A surface rich in charged and polar side chains poses a chemical problem for any binder: water already satisfies these groups, so each one that is buried needs a suitable partner. The site considered here, on a RelE/ParE family toxin from a type II toxin-antitoxin system of a Chloroflexota bacterium, is largely helical and mixes such groups with a few nonpolar ones. The binder is an antibody Fv, numbered sequentially along each chain. All structures and outcomes described are computed predictions, not measurements.

Target sequence: MSYRLGISSSAEREMRALSKDILQRIHQRISRLQEQPFAAGTRKLAGGSGYRVRVGDYRIIYVVDQADPAVTIVHVRHRREAYR

Starting design: VH: EVQLQQSGPELVQPGASVKISCKTSGYNITSYDLHWVKQSHGKSLEWIGGILVRFDVISYKQSFKDKATLTVDKSSSTAYMELNSLTSEDSAVYYCATNSRLYWGQGTLVTVSA VL: DILLTQSPAILSVSPGERVSFSCRASQSVSEELHWFQQRINGSPRLLIEYTTQLLSGIPSRFSGSGSGTDFTLTINSVESEDIADYYCQQTYSSTLTFGSGTKLEIK

The predicted pose of the binder on its target:
Amino acid sequence: MSYRLGISSSAEREMRALSKDILQRIHQRISRLQEQPFAAGTRKLAGGSGYRVRVGDYRIIYVVDQADPAVTIVHVRHRREAYR
Amino acid sequence: EVQLQQSGPELVQPGASVKISCKTSGYNITSYDLHWVKQSHGKSLEWIGGILVRFDVISYKQSFKDKATLTVDKSSSTAYMELNSLTSEDSAVYYCATNSRLYWGQGTLVTVSA
Amino acid sequence: DILLTQSPAILSVSPGERVSFSCRASQSVSEELHWFQQRINGSPRLLIEYTTQLLSGIPSRFSGSGSGTDFTLTINSVESEDIADYYCQQTYSSTLTFGSGTKLEIK
């Protein structure tokens, strides 16, 4: 079962600022979240339906609506800038 | 249901070009990257390149930069790969696939004959 | 480019036997190593992603292990439907590479 993918305006802006190579790796991981949003390496964030996964030095922060179903990418940030 | 349907087999002469299509359905074409893979007879799979449709980013393996050209037509949900200046070394089955690794086209056989 | 070396080139086993496929990377790929099955005249089929994660619909007799540079795909009791070529792939680099493949034969 596939989840619909949404990318917030903040996440899209963050992704467009990445190098081509990093963007490719990030989007590859995002594509798998559509098929399995809770795979190994997923960490649930406090206070809601927020989750994160890592790709290299970057973190993908997303929310999951299992009833819809949908995955929305909220942020893609370097680990020193995560949670802004 | 996600499907990738490729154009049919091609028999071409050396020096010609060929353009292979990969029509996608069952998903929003901007949700996945599309990648192209070569498989020569009796040989392993070789990544050619990919197109990140949402961001208009195209990447090529270095050895294919002058051989392959990747494009996409969003209105028809169809990706294309053009191979130029064909030689017998280009004879292979070519696959399109999503970057999720789950969905593959059926393959397109290209035969380059003298 | 990250070279993936698969060994052996051919595995020939009887039904019901345990078989293991080796994939070695020329540099660490962390856990970003995936396994595919390709039957004759078929497209590649993803079996395992991220080293150990079995895809939905893949029989539980398949498993994956390893990390860094050394990875293993295992079939704990081979069945005749498992006759295929098996490939590893890494996605750690933006330049994706596949292993040379191992052919599984059932005798």

Each substitution is made in the template, meaning the best design so far, and judged against it.

## Heavy-chain I58V

Heavy-chain I58, in CDR-H2, hydrogen-bonds through its backbone to target K20. Introducing I58V leaves predicted affinity essentially unchanged. Valine keeps the bond, which presumably depends little on the side chain.

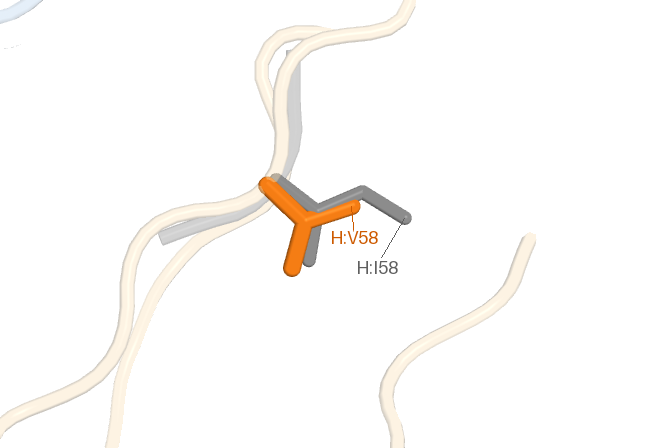
Heavy-chain I58V, with the old side chain gray and the new one orange; target residues, blue in the close-ups, are too distant to appear here. In every panel, a dashed line is a polar contact in that particular model; only those that persist from model to model count as bonds in the text.

## Light-chain S94W

Light-chain S94, in CDR-L3, packs against and hydrogen-bonds to target D21, while its backbone bonds to target Q24. If S94W is made, binding is likely to be comparable. Tryptophan gives up the bond to D21 but keeps the other contacts, its larger surface perhaps compensating.

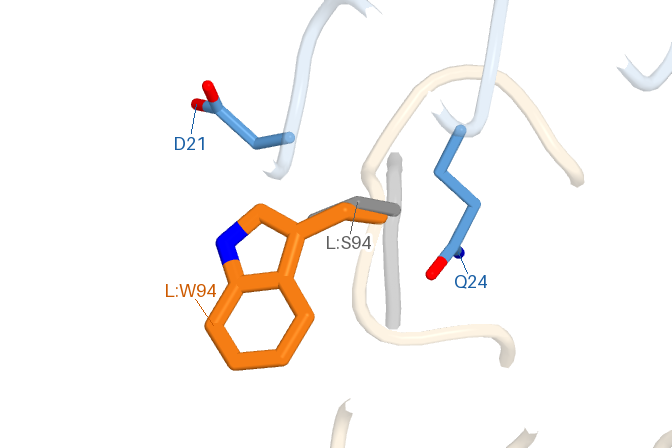
Light-chain S94W with target D21 and Q24.

## Heavy-chain F55Y

Heavy-chain F55, in CDR-H2, rests against target M15, R16, L23 and H27. F55Y probably makes little difference to binding. Tyrosine exchanges target H27 for E12, and the heavy-chain I58 bond to target K20 disappears. The retained ring seems sufficient to cover this partly nonpolar patch.

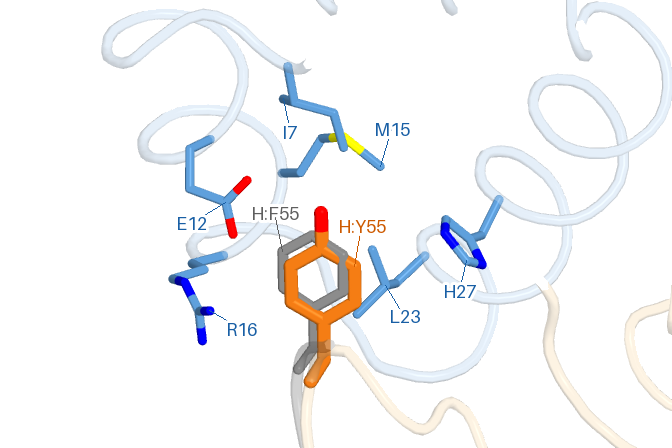
Heavy-chain F55Y with target I7, E12, M15, R16, L23 and H27.

## Heavy-chain L52S

Heavy-chain L52, also in CDR-H2, lies against target L23. The predicted affinity conferred by L52S roughly equals that of the template. Serine only grazes target H27, but light-chain E32 and T91 gain hydrogen bonds to target Q28, which may offset the lost packing and bonds lost elsewhere.

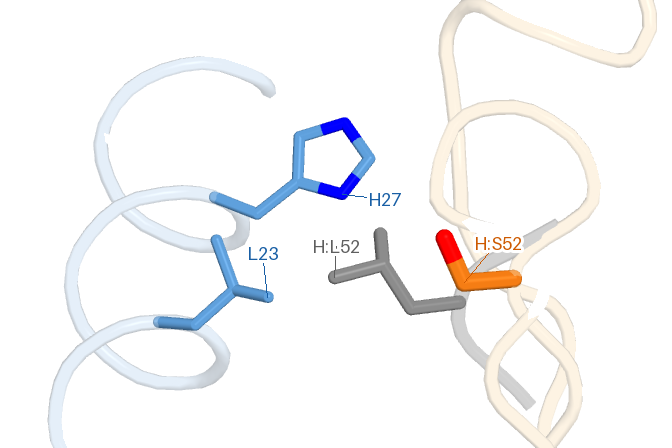
Heavy-chain L52S with target L23 and H27.

## Heavy-chain L52I

L52I replaces the same leucine, which touches target L23, with its isomer. The variant is predicted to engage the target about as strongly as the template does. Isoleucine reaches target Q24 and H27 as well as L23, with no evident benefit, so the starting design remains the template.

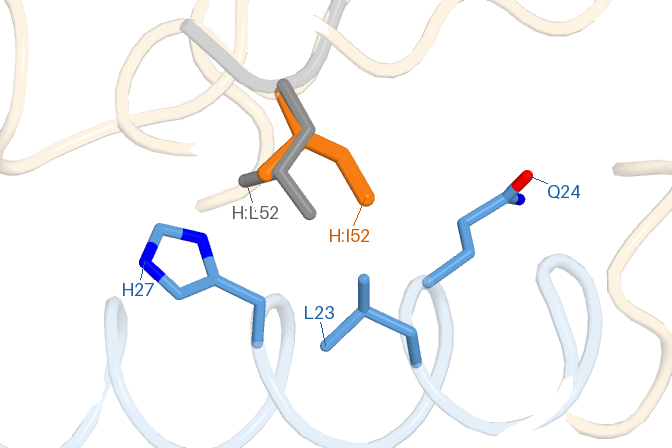
Heavy-chain L52I with target L23, Q24 and H27.

## Heavy-chain D33E

Heavy-chain D33, in CDR-H1, hydrogen-bonds to and packs against target H27. Introducing D33E increases predicted affinity, and this design becomes the template. Glutamate keeps H27, adds a bond to target S31 and packs against Q28, while heavy-chain N99 and L102 gain contact with target R32. The extra methylene probably brings the carboxylate within reach of more hydrogen-bond donors along the helix.

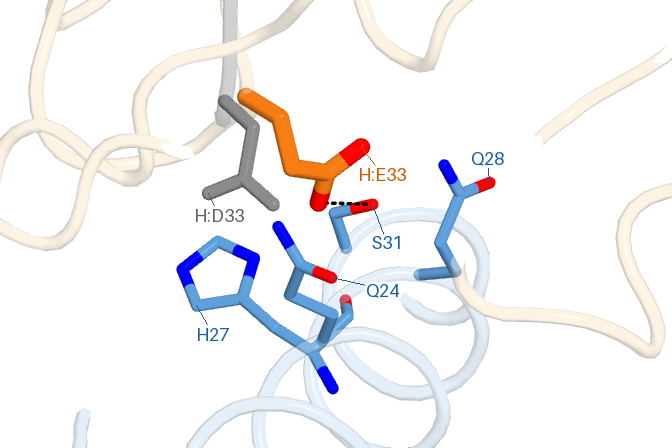
Heavy-chain D33E with target Q24, H27, Q28 and S31.

## Heavy-chain F55L

F55L removes the heavy-chain ring that covers target M15, R16, L23 and H27. With this substitution, binding is likely to be far poorer. Leucine touches target E12, M15 and L23 but loses R16 and H27, and CDR-H1 loses contacts with target S31 and Q34. Since tyrosine is tolerated, the patch appears to need a broad aromatic face beyond mere hydrophobicity.

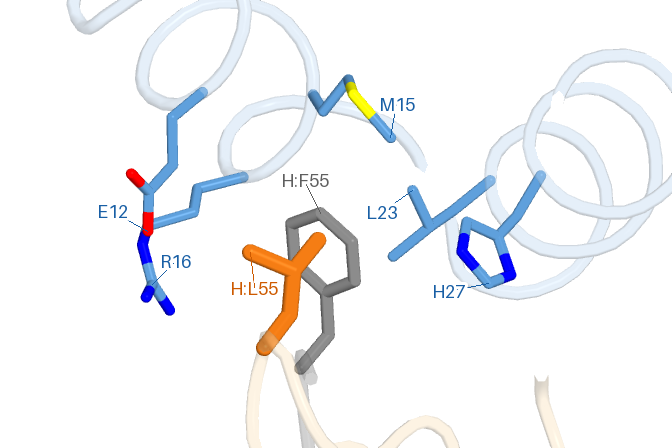
Heavy-chain F55L with target E12, M15, R16, L23 and H27.

## Light-chain S94K

In the present template, light-chain S94 still packs against and hydrogen-bonds to target D21. S94K probably impairs binding severely. Lysine touches D21 without forming a salt bridge, and heavy-chain bonds to target S31 and E35 vanish. Tryptophan was tolerated in the earlier template, so an unpaired positive charge near target K20 and R25 is a likelier cause than bulk.

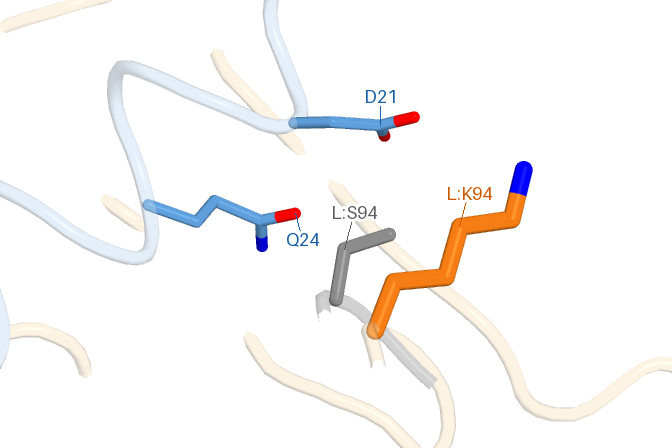
Light-chain S94K with target D21 and Q24.

## Heavy-chain F55D

F55D puts a small acid in place of the heavy-chain ring lying on target M15, R16, L23 and H27. The predicted affinity trails that of the template by a wide margin. The complex cannot be modelled reliably, so the new contacts are unknown. Aspartate plausibly loses the aromatic packing and is costly to bury beside methionine and leucine.

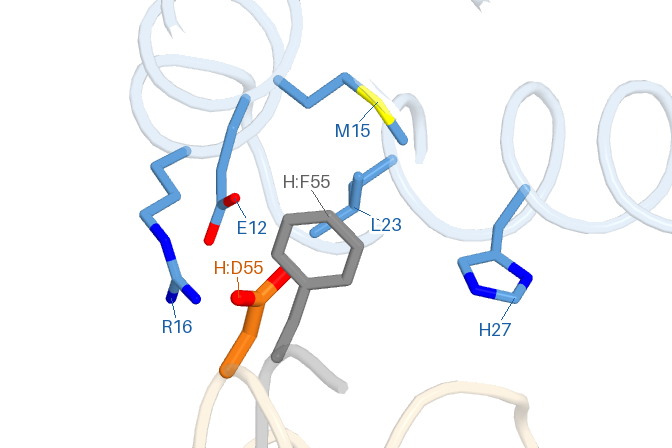
Heavy-chain F55D, overlaid on the template's pose, with target E12, M15, R16, L23 and H27.

## Heavy-chain S59G

Heavy-chain S59, in CDR-H2, hydrogen-bonds to target Q24. The S59G variant is expected to engage the target less strongly than the template does. Glycine scarcely reaches target K20 and Q24, and heavy-chain Y32 and N99 also lose bonds. The missing hydroxyl and a looser backbone may both contribute.

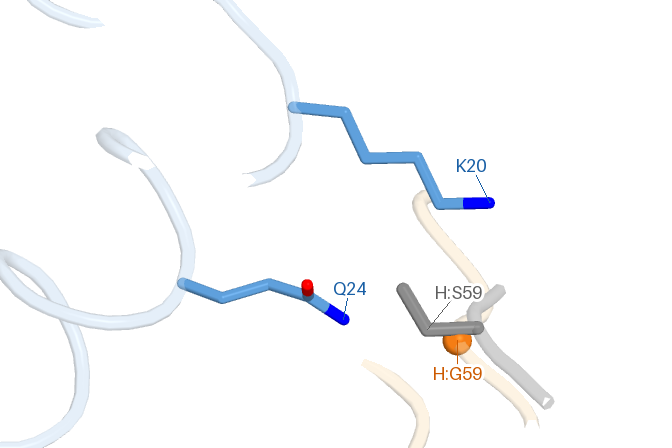
Heavy-chain S59G with target K20 and Q24.

## Heavy-chain L52I alongside E33

With heavy-chain E33 present, L52 contacts target L23, Q24 and H27. Introducing L52I here increases predicted affinity, and the design becomes the template. Isoleucine touches the same residues, so its own contacts do not explain the gain. Around it, heavy-chain E33 switches a bond from target S31 to Q28, F55 extends to target I7 and E12, and R54 loses its salt bridge to E12. As L52I was neutral before, its shape apparently helps in combination with E33.

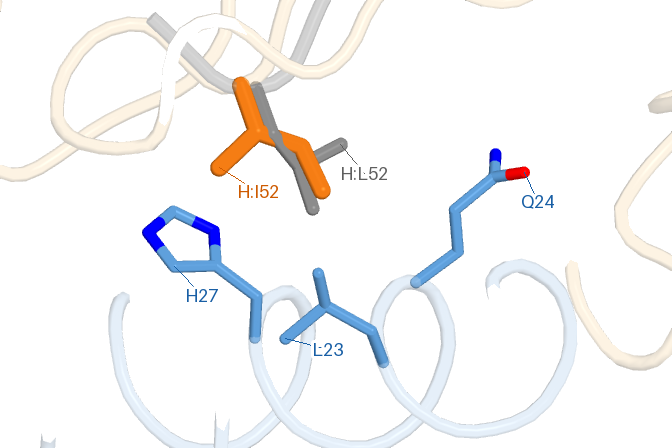
Heavy-chain L52I with target L23, Q24 and H27.

## Light-chain Y50L

Light-chain Y50, in CDR-L2, packs against target R29. If Y50L is made, binding is likely to be poorer. Leucine hardly reaches R29, and heavy-chain N99 loses its bond to target S31. An aromatic face suits arginine's flat, charged end, and leucine probably cannot replace it.

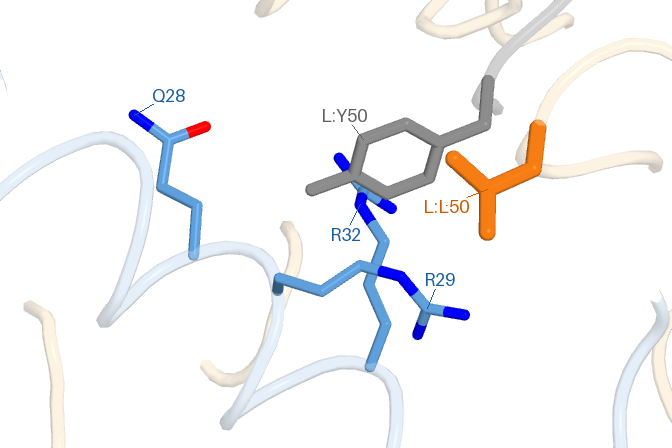
Light-chain Y50L with target Q28, R29 and R32.

## Light-chain Y50I

Y50I offers another aliphatic replacement for the light-chain ring on target R29. It probably impairs binding. Isoleucine packs against target R32 instead, and heavy-chain R101 loses its bond to target Q28. New contacts from heavy-chain Y27 to target S2 and R4 evidently do not compensate, again suggesting that R29 favors a ring.

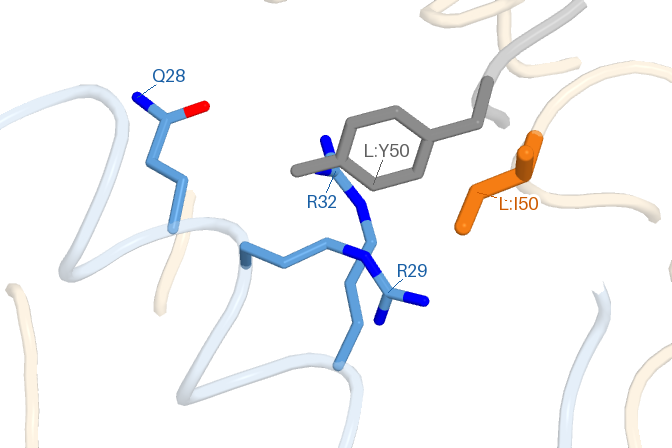
Light-chain Y50I with target Q28, R29 and R32.

## Light-chain T91K

Light-chain T91, in CDR-L3, makes only glancing contact with target R25 and Q28. The predicted affinity conferred by T91K trails that of the template. Lysine engages them no better, while heavy-chain E33 and R101 lose their bonds to target Q28, and N99 its bond to target S31. A long cation near these arginines may disturb the polar network.

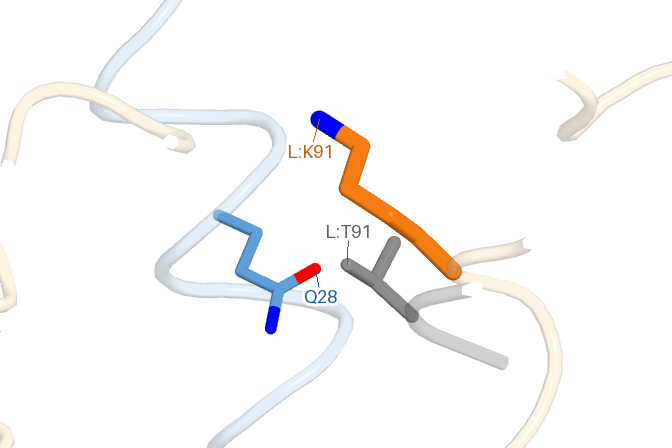
Light-chain T91K with target Q28.

## Light-chain Q53L

Light-chain Q53, in CDR-L2, brushes target Q36, A39 and A40. The Q53L variant is predicted to bind about as strongly as the template. Leucine makes no persistent target contact, suggesting that this peripheral position contributes little. The template is retained.

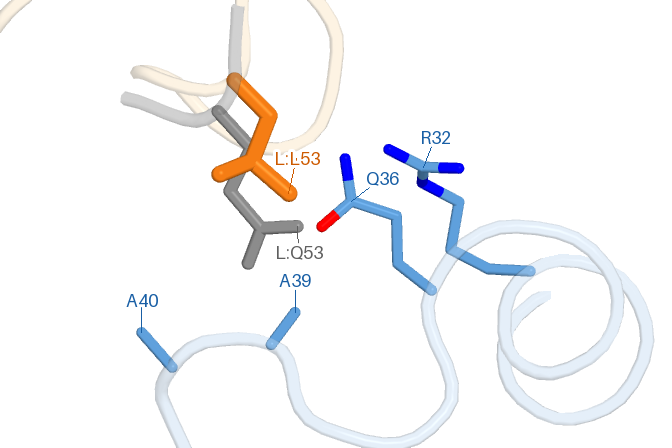
Light-chain Q53L with target R32, Q36, A39 and A40.

## Heavy-chain R54Y

Heavy-chain R54, in CDR-H2, now packs only against target I7. Introducing R54Y increases predicted affinity, and the substitution is kept. Tyrosine packs against target I7 and E12 and hydrogen-bonds to E12, while heavy-chain S31 gains a bond to target Q34. A ring with a polar tip probably suits this mixed surface better than an arginine that has lost its salt bridge.

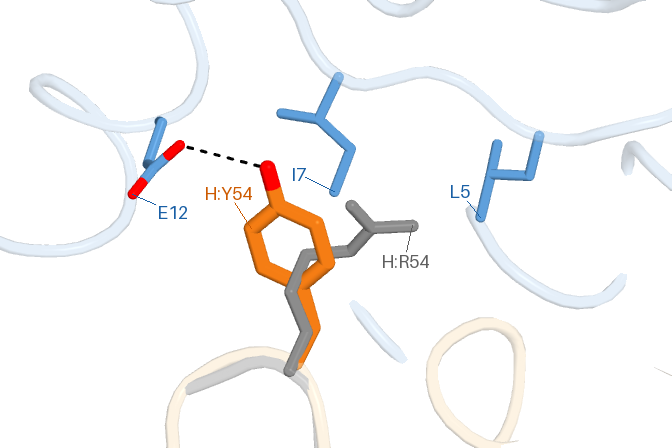
Heavy-chain R54Y with target L5, I7 and E12.

## What the site asks of a binder

The best design carries heavy-chain D33E, L52I and R54Y. It is predicted to bind far better than the starting design, with a confidently modelled interface.

Final design: VH: EVQLQQSGPELVQPGASVKISCKTSGYNITSYELHWVKQSHGKSLEWIGGIIVYFDVISYKQSFKDKATLTVDKSSSTAYMELNSLTSEDSAVYYCATNSRLYWGQGTLVTVSA VL: DILLTQSPAILSVSPGERVSFSCRASQSVSEELHWFQQRINGSPRLLIEYTTQLLSGIPSRFSGSGSGTDFTLTINSVESEDIADYYCQQTYSSTLTFGSGTKLEIK

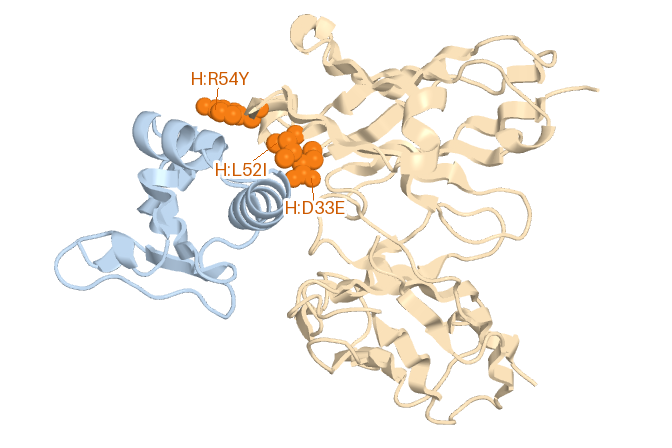
The final complex, with the target pale blue, the binder pale orange and the substituted side chains as orange spheres.

The predictions favor aromatic cover for the patch around target I7, M15 and L23, supplied by heavy-chain F55 and by Y54, which also bonds to target E12. Along the central helix, they favor glutamate at heavy-chain 33, bonding to target Q24, H27 and Q28, together with isoleucine at heavy-chain 52. Serine is preferred to glycine at heavy-chain 59, and tyrosine to aliphatic residues at light-chain 50, against target R29. Light-chain E32 and E49 pair with target R25 and R32, and heavy-chain N99, R101 and Y103 bond to target S31, Q28 and E35 respectively, although none of these positions is varied.

Heavy-chain 58 and light-chain 53 tolerate the substitutions tried. The predictions argue against losing the rings at heavy-chain 55 and light-chain 50, and against lysine at light-chain 91 or 94, where even the nearby target D21 does not make a positive charge favorable.